# Computed binding of VH/VL mutants to a Ner winged helix-turn-helix domain

## The covered surface

The surface that the binder covers on its target, a Ner winged helix-turn-helix DNA-binding domain-containing protein from Rhodobacterales, combines helix faces, a short loop and a charged tail. It is rich in acidic and basic side chains, with only small greasy patches between them. The binder is an antibody Fv, a paired VH and VL. Nothing here is measured: structures and binding effects alike are computational predictions. Residues are numbered sequentially along each chain.

Target sequence: MLDQNRHKEIKRRLRECGTSITQIARDIGKDQSTVTIVSQGHRKSDPIQRAIAERLGTTAEALFPERYKEENG

Starting binder sequence: VH: QVQLVQSGSEVKKPGASVKVSCKASGYTFTKSAISWVRQAPGQGLEWMGWIYPYNGNTKYGNNLQGRVTVTTDTSTATAYMEVRSLTSDDTAVYYCARGGSRYRAFSMAVWGQGTLVTVSS VL: DVVMTQSPLSLPVTLGQPASISCRSSQSLSFLGRNTYLNWFQQRPGQSPRRLIYKASNRSSGVPDRFSGSGSGTTFTLKISRVEAEDVGIYYCMQSFHYPLTFGQGTKVEIK

Predicted structure:
Amino acid sequence: MLDQNRHKEIKRRLRECGTSITQIARDIGKDQSTVTIVSQGHRKSDPIQRAIAERLGTTAEALFPERYKEENG
Amino acid sequence: QVQLVQSGSEVKKPGASVKVSCKASGYTFTKSAISWVRQAPGQGLEWMGWIYPYNGNTKYGNNLQGRVTVTTDTSTATAYMEVRSLTSDDTAVYYCARGGSRYRAFSMAVWGQGTLVTVSS
Amino acid sequence: DVVMTQSPLSLPVTLGQPASISCRSSQSLSFLGRNTYLNWFQQRPGQSPRRLIYKASNRSSGVPDRFSGSGSGTTFTLKISRVEAEDVGIYYCMQSFHYPLTFGQGTKVEIK
């Protein structure tokens, strides 16, 4: 399902870091729309989720916790 | 049962390099990142970096960047950490630790037993 | 780097009494106030660290229920409801939200 608050905050923080979804898409060789729908919650993509998280200095599981689960260890 | 078993202690001279191994068992090696953490005698914990064996991605801490390389060998389920250009300030116990999920590299749910590296002239 | 500040650094305790350790981060450890990426570790004398708490309040498997974690934002607390002799050691908080990962200075718990 969509998470509009997460998507808006991702865009805001990317802007603060001097980048954007458009720039991430260029950097990783994907269409802007593909990165956008992952950020919005319409699609899961491990590589795209990691790329977004990396630019924000955090982990994919912190940004997209519902797409990863704690494994006992 | 998840285990991380590290290589034995080492004594090195300044300027040398050390490579510590961390053999994983009890889980699918490529599913979780391995972090490396060190502890100087009587001191606290310092995160050195991590590697995600699935794709080889790494991140390093700020204080050791450039002298530290982490790698894996998926055929033996073993992670390695190398520190180059050793000084006496690098004397520490070095730990490997596994995250709780493939992208929870930093939870450090399971730890190796530690490897003492002593650097003395 | 996110600074993690523990208080106290030395904590003499009486067996059977509660103990409390604080940890403060220089930055928020959550995204949108959701999960909080603050971890607690115990290091008994001569041993490897052991994870006690992850995501601020979740006990790791095998950790006794006398250990609990709480807090949000930038202030966090580890509590031991009844200290036992085996709880002697050094306790570290660690944030796992920002690169680089950073630990607190440690809190040495010892029986007085």

In the starting model, VL lies along the target's first helix, where F31 and L32 pack around R6 and E9 and R34 pairs with D3. VL F97 and Y99 cover the G57–T58 loop, and F97 also reaches A62. VH uses CDR-H3: R104 forms salt bridges with E61 and E70, Y103 packs against Y68, and F106 meets T59. Each mutant below is compared with the running best, which at first is this starting design.

## CDR-L3, CDR-L1 and the tip of CDR-H3

The complex between the target and the VL F97G variant is predicted to bind far less tightly than the running best. F97 packs on target T58 and A62, while its backbone hydrogen-bonds to T58. With glycine the model no longer places the complex confidently, so no new contacts can be read. The likely reason is the loss of the aromatic side chain, which glycine cannot replace. The starting design stays in place.

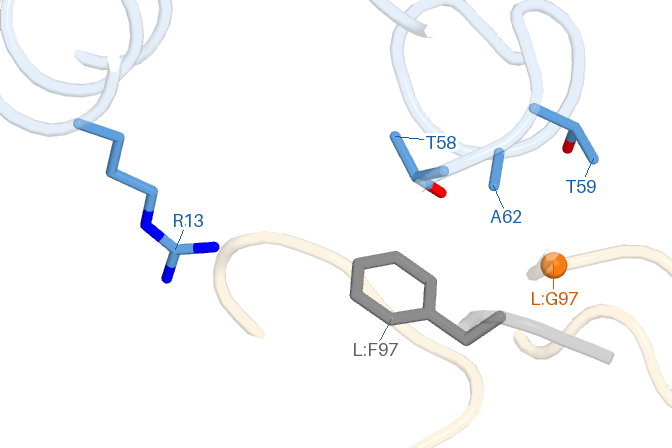
Close-up of VL F97G near target R13, T58, T59 and A62, with the old side chain gray, the new one orange and the target's residues blue. Dashes in these pictures mark polar contacts in a single prediction; the text goes by what most predictions agree on, which may be fewer bonds.

Following VH S101D, VL F31W and VL Y37E together, this binder is predicted to bind the target more weakly. S101 only grazes the tail at K69, E70 and E71. F31 packs on R6, E9, R13 and L63, and the side chain of Y37 hydrogen-bonds to the backbone of E61 while packing on A62. The mutant's pose is too uncertain to interpret. An acid at position 37, close to target E61, may be unfavorable, but the three substitutions cannot be separated. None is kept.

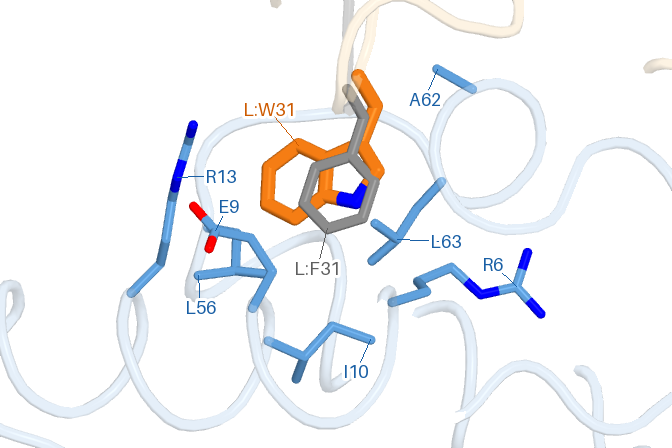
Close-up of VL F31W near target R6, E9, I10, R13, L56, A62 and L63.

Predicted affinity for the VL H98F variant stays about the same. H98 makes only a slight contact with target G57, and F98 makes equally slight ones with L56 and G57. The larger aromatic ring finds little extra surface, which fits the flat result. The running best is unchanged.

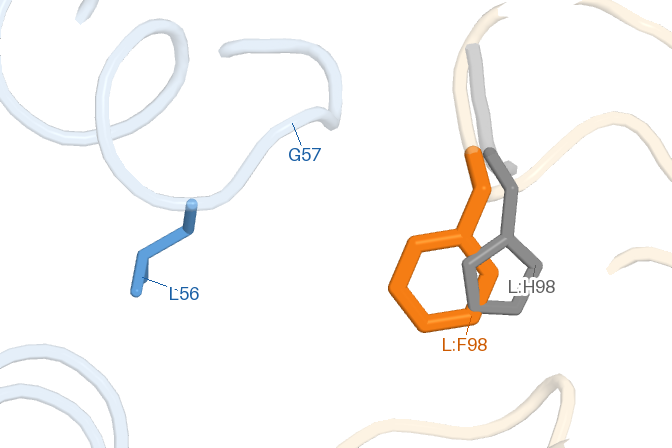
Close-up of VL H98F near target L56 and G57.

VH A105H, VL R34H and VL F97N on the binder: predicted binding far down vs. the running best. A105 sits lightly against target E61. R34 forms a salt bridge with D3, although it also lies near the like-charged R6, and F97 covers T58 and A62. No reliable pose emerges for the mutant. Polar asparagine is a poor substitute for phenylalanine's greasy ring, a plausible contributor here, but the shares of the three substitutions remain unknown. The design does not advance.

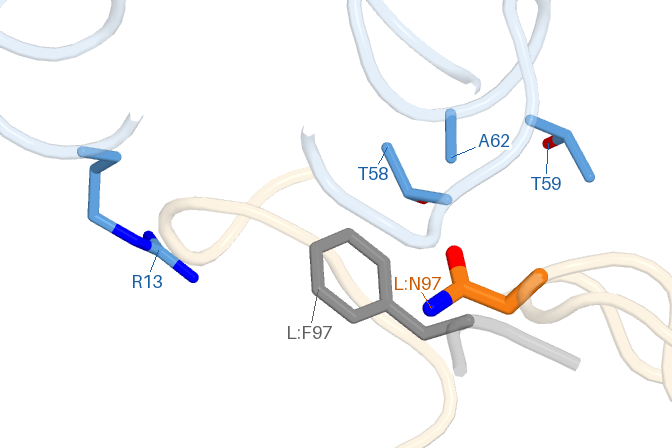
Close-up of VL F97N near target R13, T58, T59 and A62.

The complex between the target and the VH G100N, VL Y99I variant is predicted to bind far more tightly than the running best, and it becomes the new one. G100 shares a backbone-to-backbone hydrogen bond with target E71; N100 instead rests lightly against E71, N72 and G73. I99 keeps the backbone pairing with G57 and the packing on G57 and T58 that Y99 had. VL F31 also gains packing on I10. These modest changes do not account for so large a gain, nor do they show which substitution matters more.

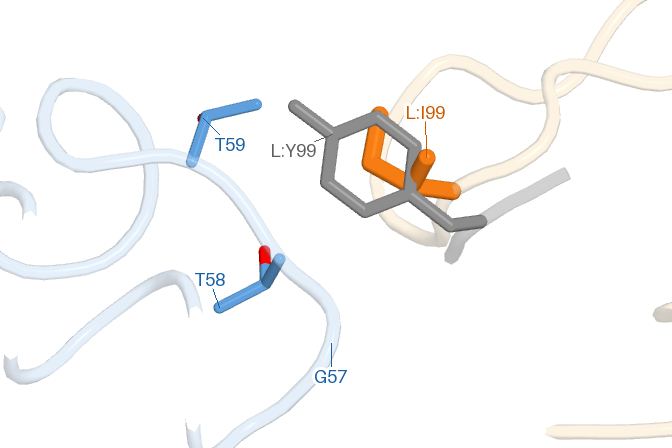
Close-up of VL Y99I near target G57, T58 and T59.

## CDR-H2 and CDR-H3 across the charged helix face

Following VH Y52R, this binder is predicted to bind the target more strongly. Y52, in CDR-H2, has no steady target contact. R52 forms a salt bridge with E61 and packs on R50, despite the like charge there. Nearby, VH W50 gains packing on T59 and Y103 on E61, while R104 gives up its salt bridge with E61 but keeps the one with E70. The likely benefit is a positive charge offered to an acidic residue. R52 is carried forward.

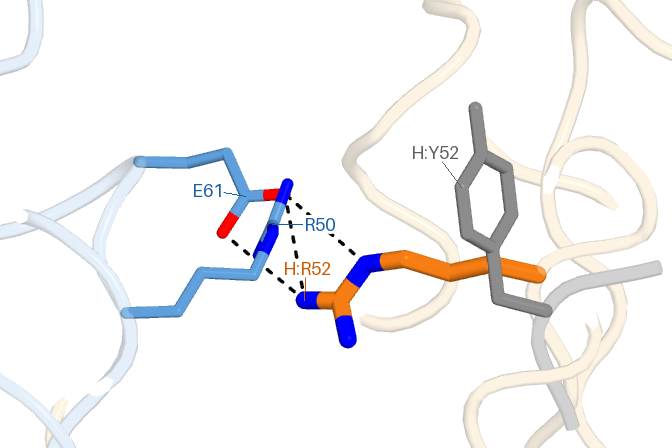
Close-up of VH Y52R near target R50 and E61.

Predicted affinity for the VH R98D, VH Y103G, VL L32I variant goes up. Position 98 has no steady target contact before or after. Y103 packs on E61 and Y68, whereas G103 only skims that area. I32 still packs on R6 and E9 but loses N5. Elsewhere VH Y54 gains packing on D46, K59 on E54 and R102 on Y68, while R104 no longer packs on E61. The direct contacts mostly shrink, so the gain may come from the rearranged neighbors; no single substitution can be credited. All three enter the running best.

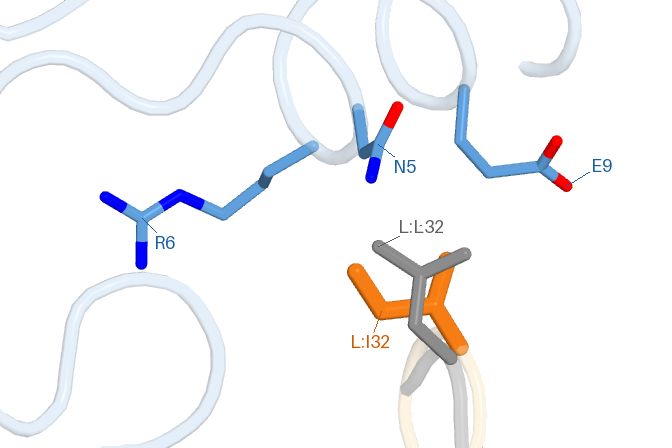
Close-up of VL L32I near target N5, R6 and E9.

VH A105L on the binder: predicted binding down vs. the running best. A105 touches E61 lightly, and L105 packs on it more fully. VH Y54 also gains a hydrogen bond to R50, but R102 loses its packing on Y68. More contact does not help here, perhaps because a greasy side chain suits a charged glutamate poorly. A105 remains.

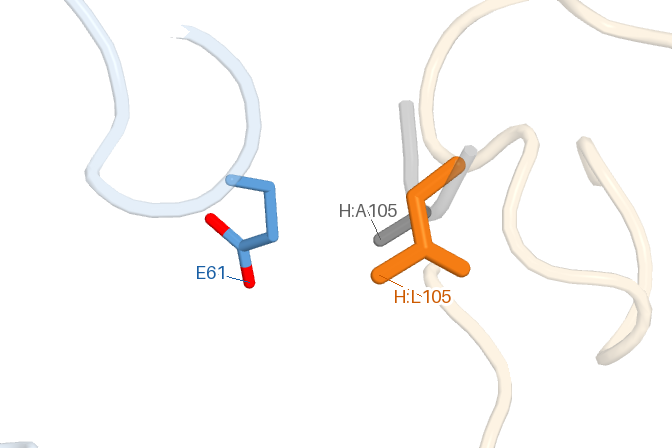
Close-up of VH A105L near target E61.

The complex between the target and the VH R52S, R104V variant is predicted to bind far less tightly than the running best. R52 pairs with E61 and R104 with E70; neither S52 nor V104 makes a steady contact. VH Y54 also loses its hydrogen bond to D46, and K59 its packing on E54. Removing two positive charges from an acidic surface probably costs binding, though the pair does not divide the loss. Both arginines stay.

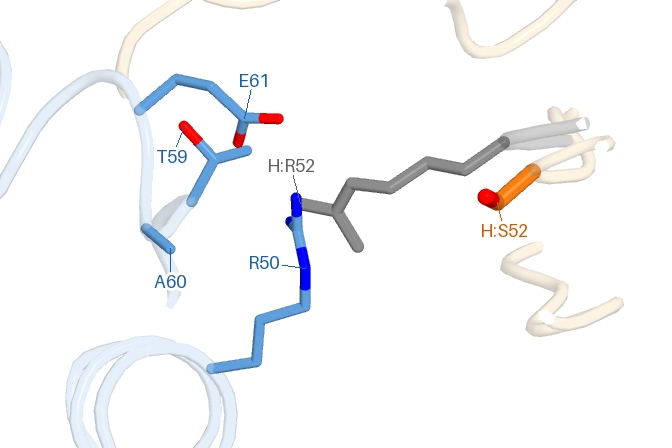
Close-up of VH R52S near target R50, T59, A60 and E61.

Following VH R52N alone, this binder is predicted to bind the target far more weakly. N52 makes only light contact with R50 and E61, in place of the packing and salt bridge of R52. VH A105 gains packing on E61, but Y54 loses its contacts with D46 and R102 its packing on Y68. Asparagine is polar but uncharged, so it cannot replace the salt bridge, a likely reason for the drop. R52 is retained.

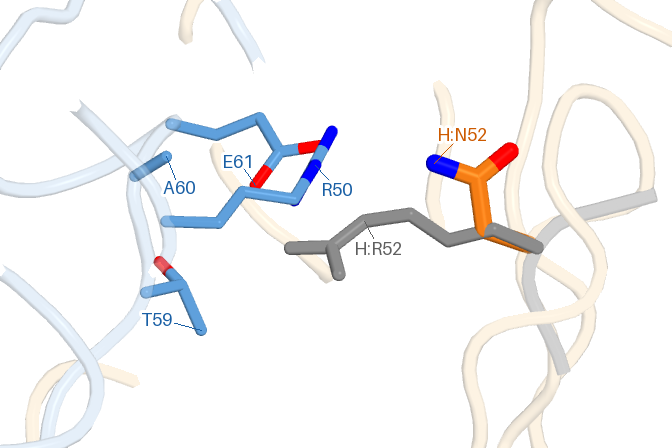
Close-up of VH R52N near target R50, T59, A60 and E61.

Predicted affinity for the VH R52H, R104K variant goes down. H52 hydrogen-bonds to E61 but loses the salt bridge and the packing on R50. K104 keeps the positive charge of R104 yet makes no steady contact with E70. VH A105 gains packing on A62, while Y54 loses D46. One hydrogen bond seems not to make up for the lost contacts, though the two substitutions remain entangled. The running best holds.

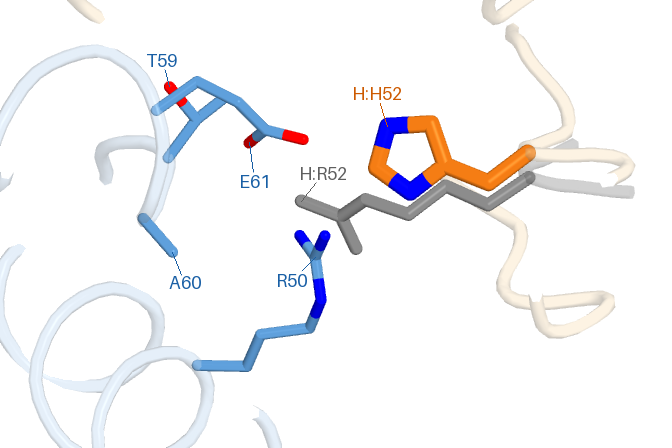
Close-up of VH R52H near target R50, T59, A60 and E61.

## Around T58, E61 and the tail

VL K55R and F97L on the binder: predicted binding far down vs. the running best. K55 forms a salt bridge with E70, which R55 does not reproduce despite its like charge. L97 keeps the backbone hydrogen bond to T58 but loses the packing of F97 on T58 and A62. VH Y54 gains a hydrogen bond to R50, and K59 loses its packing on E54. Both direct losses may contribute, but they are not isolated. Neither substitution is adopted.

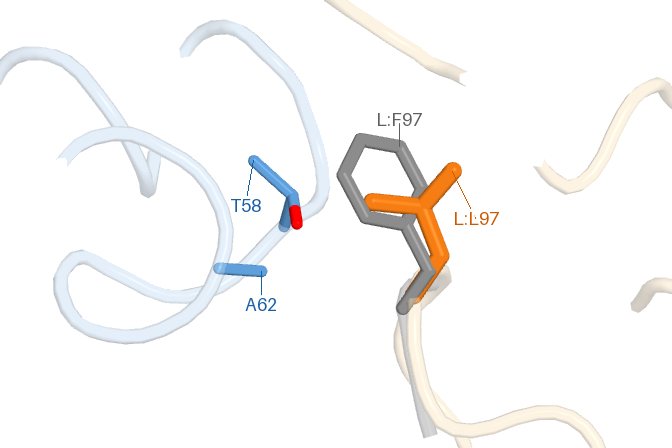
Close-up of VL F97L near target T58 and A62.

The complex between the target and the VH R52Y, G103Y variant is predicted to bind less tightly than the running best. Y52 hydrogen-bonds to and packs on both R50 and E61, and Y103 packs on Y68 and K69 where G103 only brushes the surface. VH Y54 also hydrogen-bonds to R50, but R102 now sits near R50's like charge. The contact list grows while predicted binding falls; the missing charge at position 52 is one possible reason. R52 and G103 are kept.

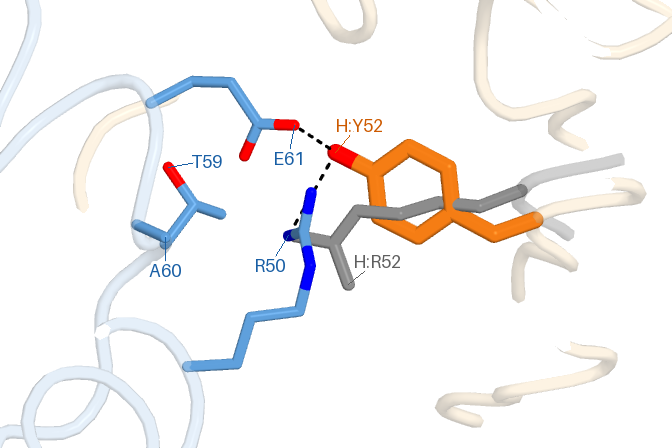
Close-up of VH R52Y near target R50, T59, A60 and E61.

Following VH R102K, this binder is predicted to bind the target more weakly. R102 packs on Y68, whereas K102 shifts to K69 and E70. VH Y54 gains a hydrogen bond to R50, and F106 loses its packing on E61. Both side chains are positive, so charge alone does not explain the drop; placing lysine beside the target's own K69 may be part of it. R102 stays.

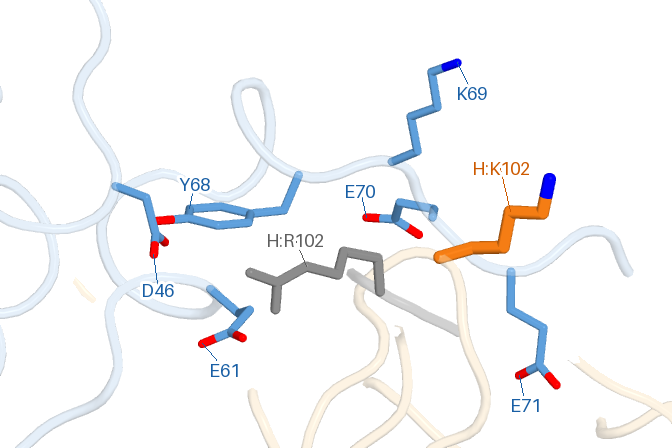
Close-up of VH R102K near target D46, E61, Y68, K69, E70 and E71.

Predicted affinity for the VH R104T, F106V variant stays about the same. R104 gives up its salt bridge with E70, and T104 instead hydrogen-bonds to and packs on E61. V106 loses the contacts of F106 with T59 and E61. Around them, VH A105 gains packing on E61 and VL R51 a salt bridge with E71, while VH R102 loses Y68, VL Y37 its hydrogen bond to the backbone of A62, and VL I99 its packing on T59. Gains and losses appear to offset each other. The running best is not replaced.

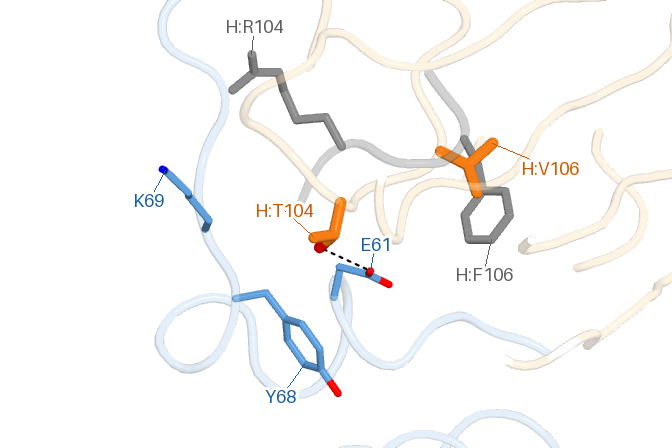
Close-up of VH R104T and F106V near target E61, Y68 and K69, with the old binder laid onto the new pose.

VH R52D on the binder: predicted binding far down vs. the running best. D52 forms a salt bridge with R50 but gives up the one with E61. VH K31 gains packing on E71, while Y54 loses D46 and R102 loses Y68. An acid can pair with R50, but it probably repels nearby E61. The arginine remains.

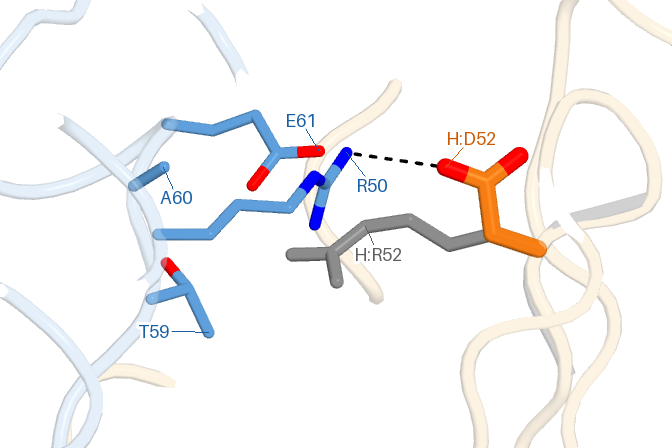
Close-up of VH R52D near target R50, T59, A60 and E61.

The complex between the target and the VH T28Y variant is predicted to bind less tightly than the running best. T28, in CDR-H1, lightly touches N72, and Y28 makes no steady contact. VH Y54 gains a hydrogen bond to R50 but loses its packing on D46, and K59 loses E54. The bulkier tyrosine gains no hold of its own, and the contacts give no firmer explanation. T28 is kept.

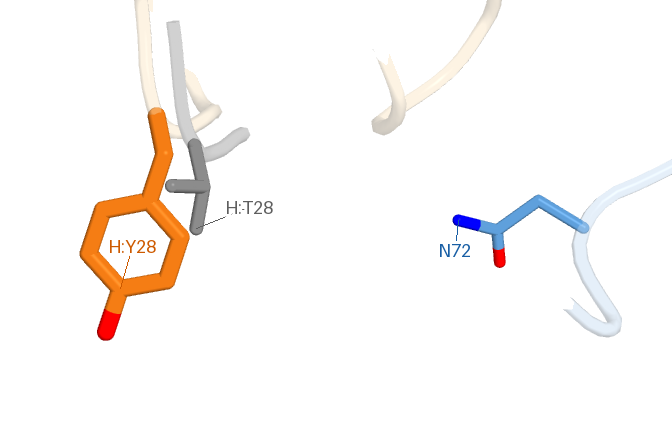
Close-up of VH T28Y near target N72.

## The overall best design

The overall best is the design carrying VH Y52R, R98D, G100N and Y103G with VL L32I and Y99I. It is predicted to bind far more strongly than the starting design, and its modelled interface is confident.

Final binder sequence: VH: QVQLVQSGSEVKKPGASVKVSCKASGYTFTKSAISWVRQAPGQGLEWMGWIRPYNGNTKYGNNLQGRVTVTTDTSTATAYMEVRSLTSDDTAVYYCADGNSRGRAFSMAVWGQGTLVTVSS VL: DVVMTQSPLSLPVTLGQPASISCRSSQSLSFIGRNTYLNWFQQRPGQSPRRLIYKASNRSSGVPDRFSGSGSGTTFTLKISRVEAEDVGIYYCMQSFHIPLTFGQGTKVEIK

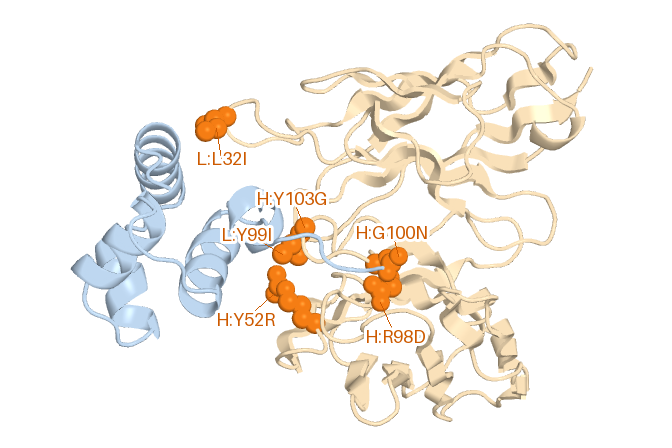
The whole final complex, with the target pale blue, the binder pale orange and the side chains that differ from the start as orange spheres.

## What this target wants from a binder

The predictions favor a positive charge facing E61. At VH 52, arginine is preferred over every alternative tried. Asparagine and aspartate each lower predicted binding on their own; serine, histidine and tyrosine do so alongside other substitutions. Hydrogen bonds or a salt bridge to R50 do not compensate.

At VL 97, the T58–A62 patch favors a large aromatic side chain. Glycine alone is strongly disfavored, and asparagine and leucine appear only in combinations that also fall far. At VL 99, isoleucine is well accepted beside G57, though its benefit is not separated from that of VH N100.

Near the tail, VH R102 is favored over lysine, while R104 and F106 look replaceable as a pair by threonine and valine. The salt bridges of VL K55 with E70 and VL R34 with D3 are sensible to keep, but neither has been tested alone.

What to avoid is extra bulk for its own sake: leucine at VH 105 and tyrosine at VH 28 lower predicted binding, and phenylalanine at VL 98 adds nothing. On this surface, matching charge appears to count for more than the number of contacts.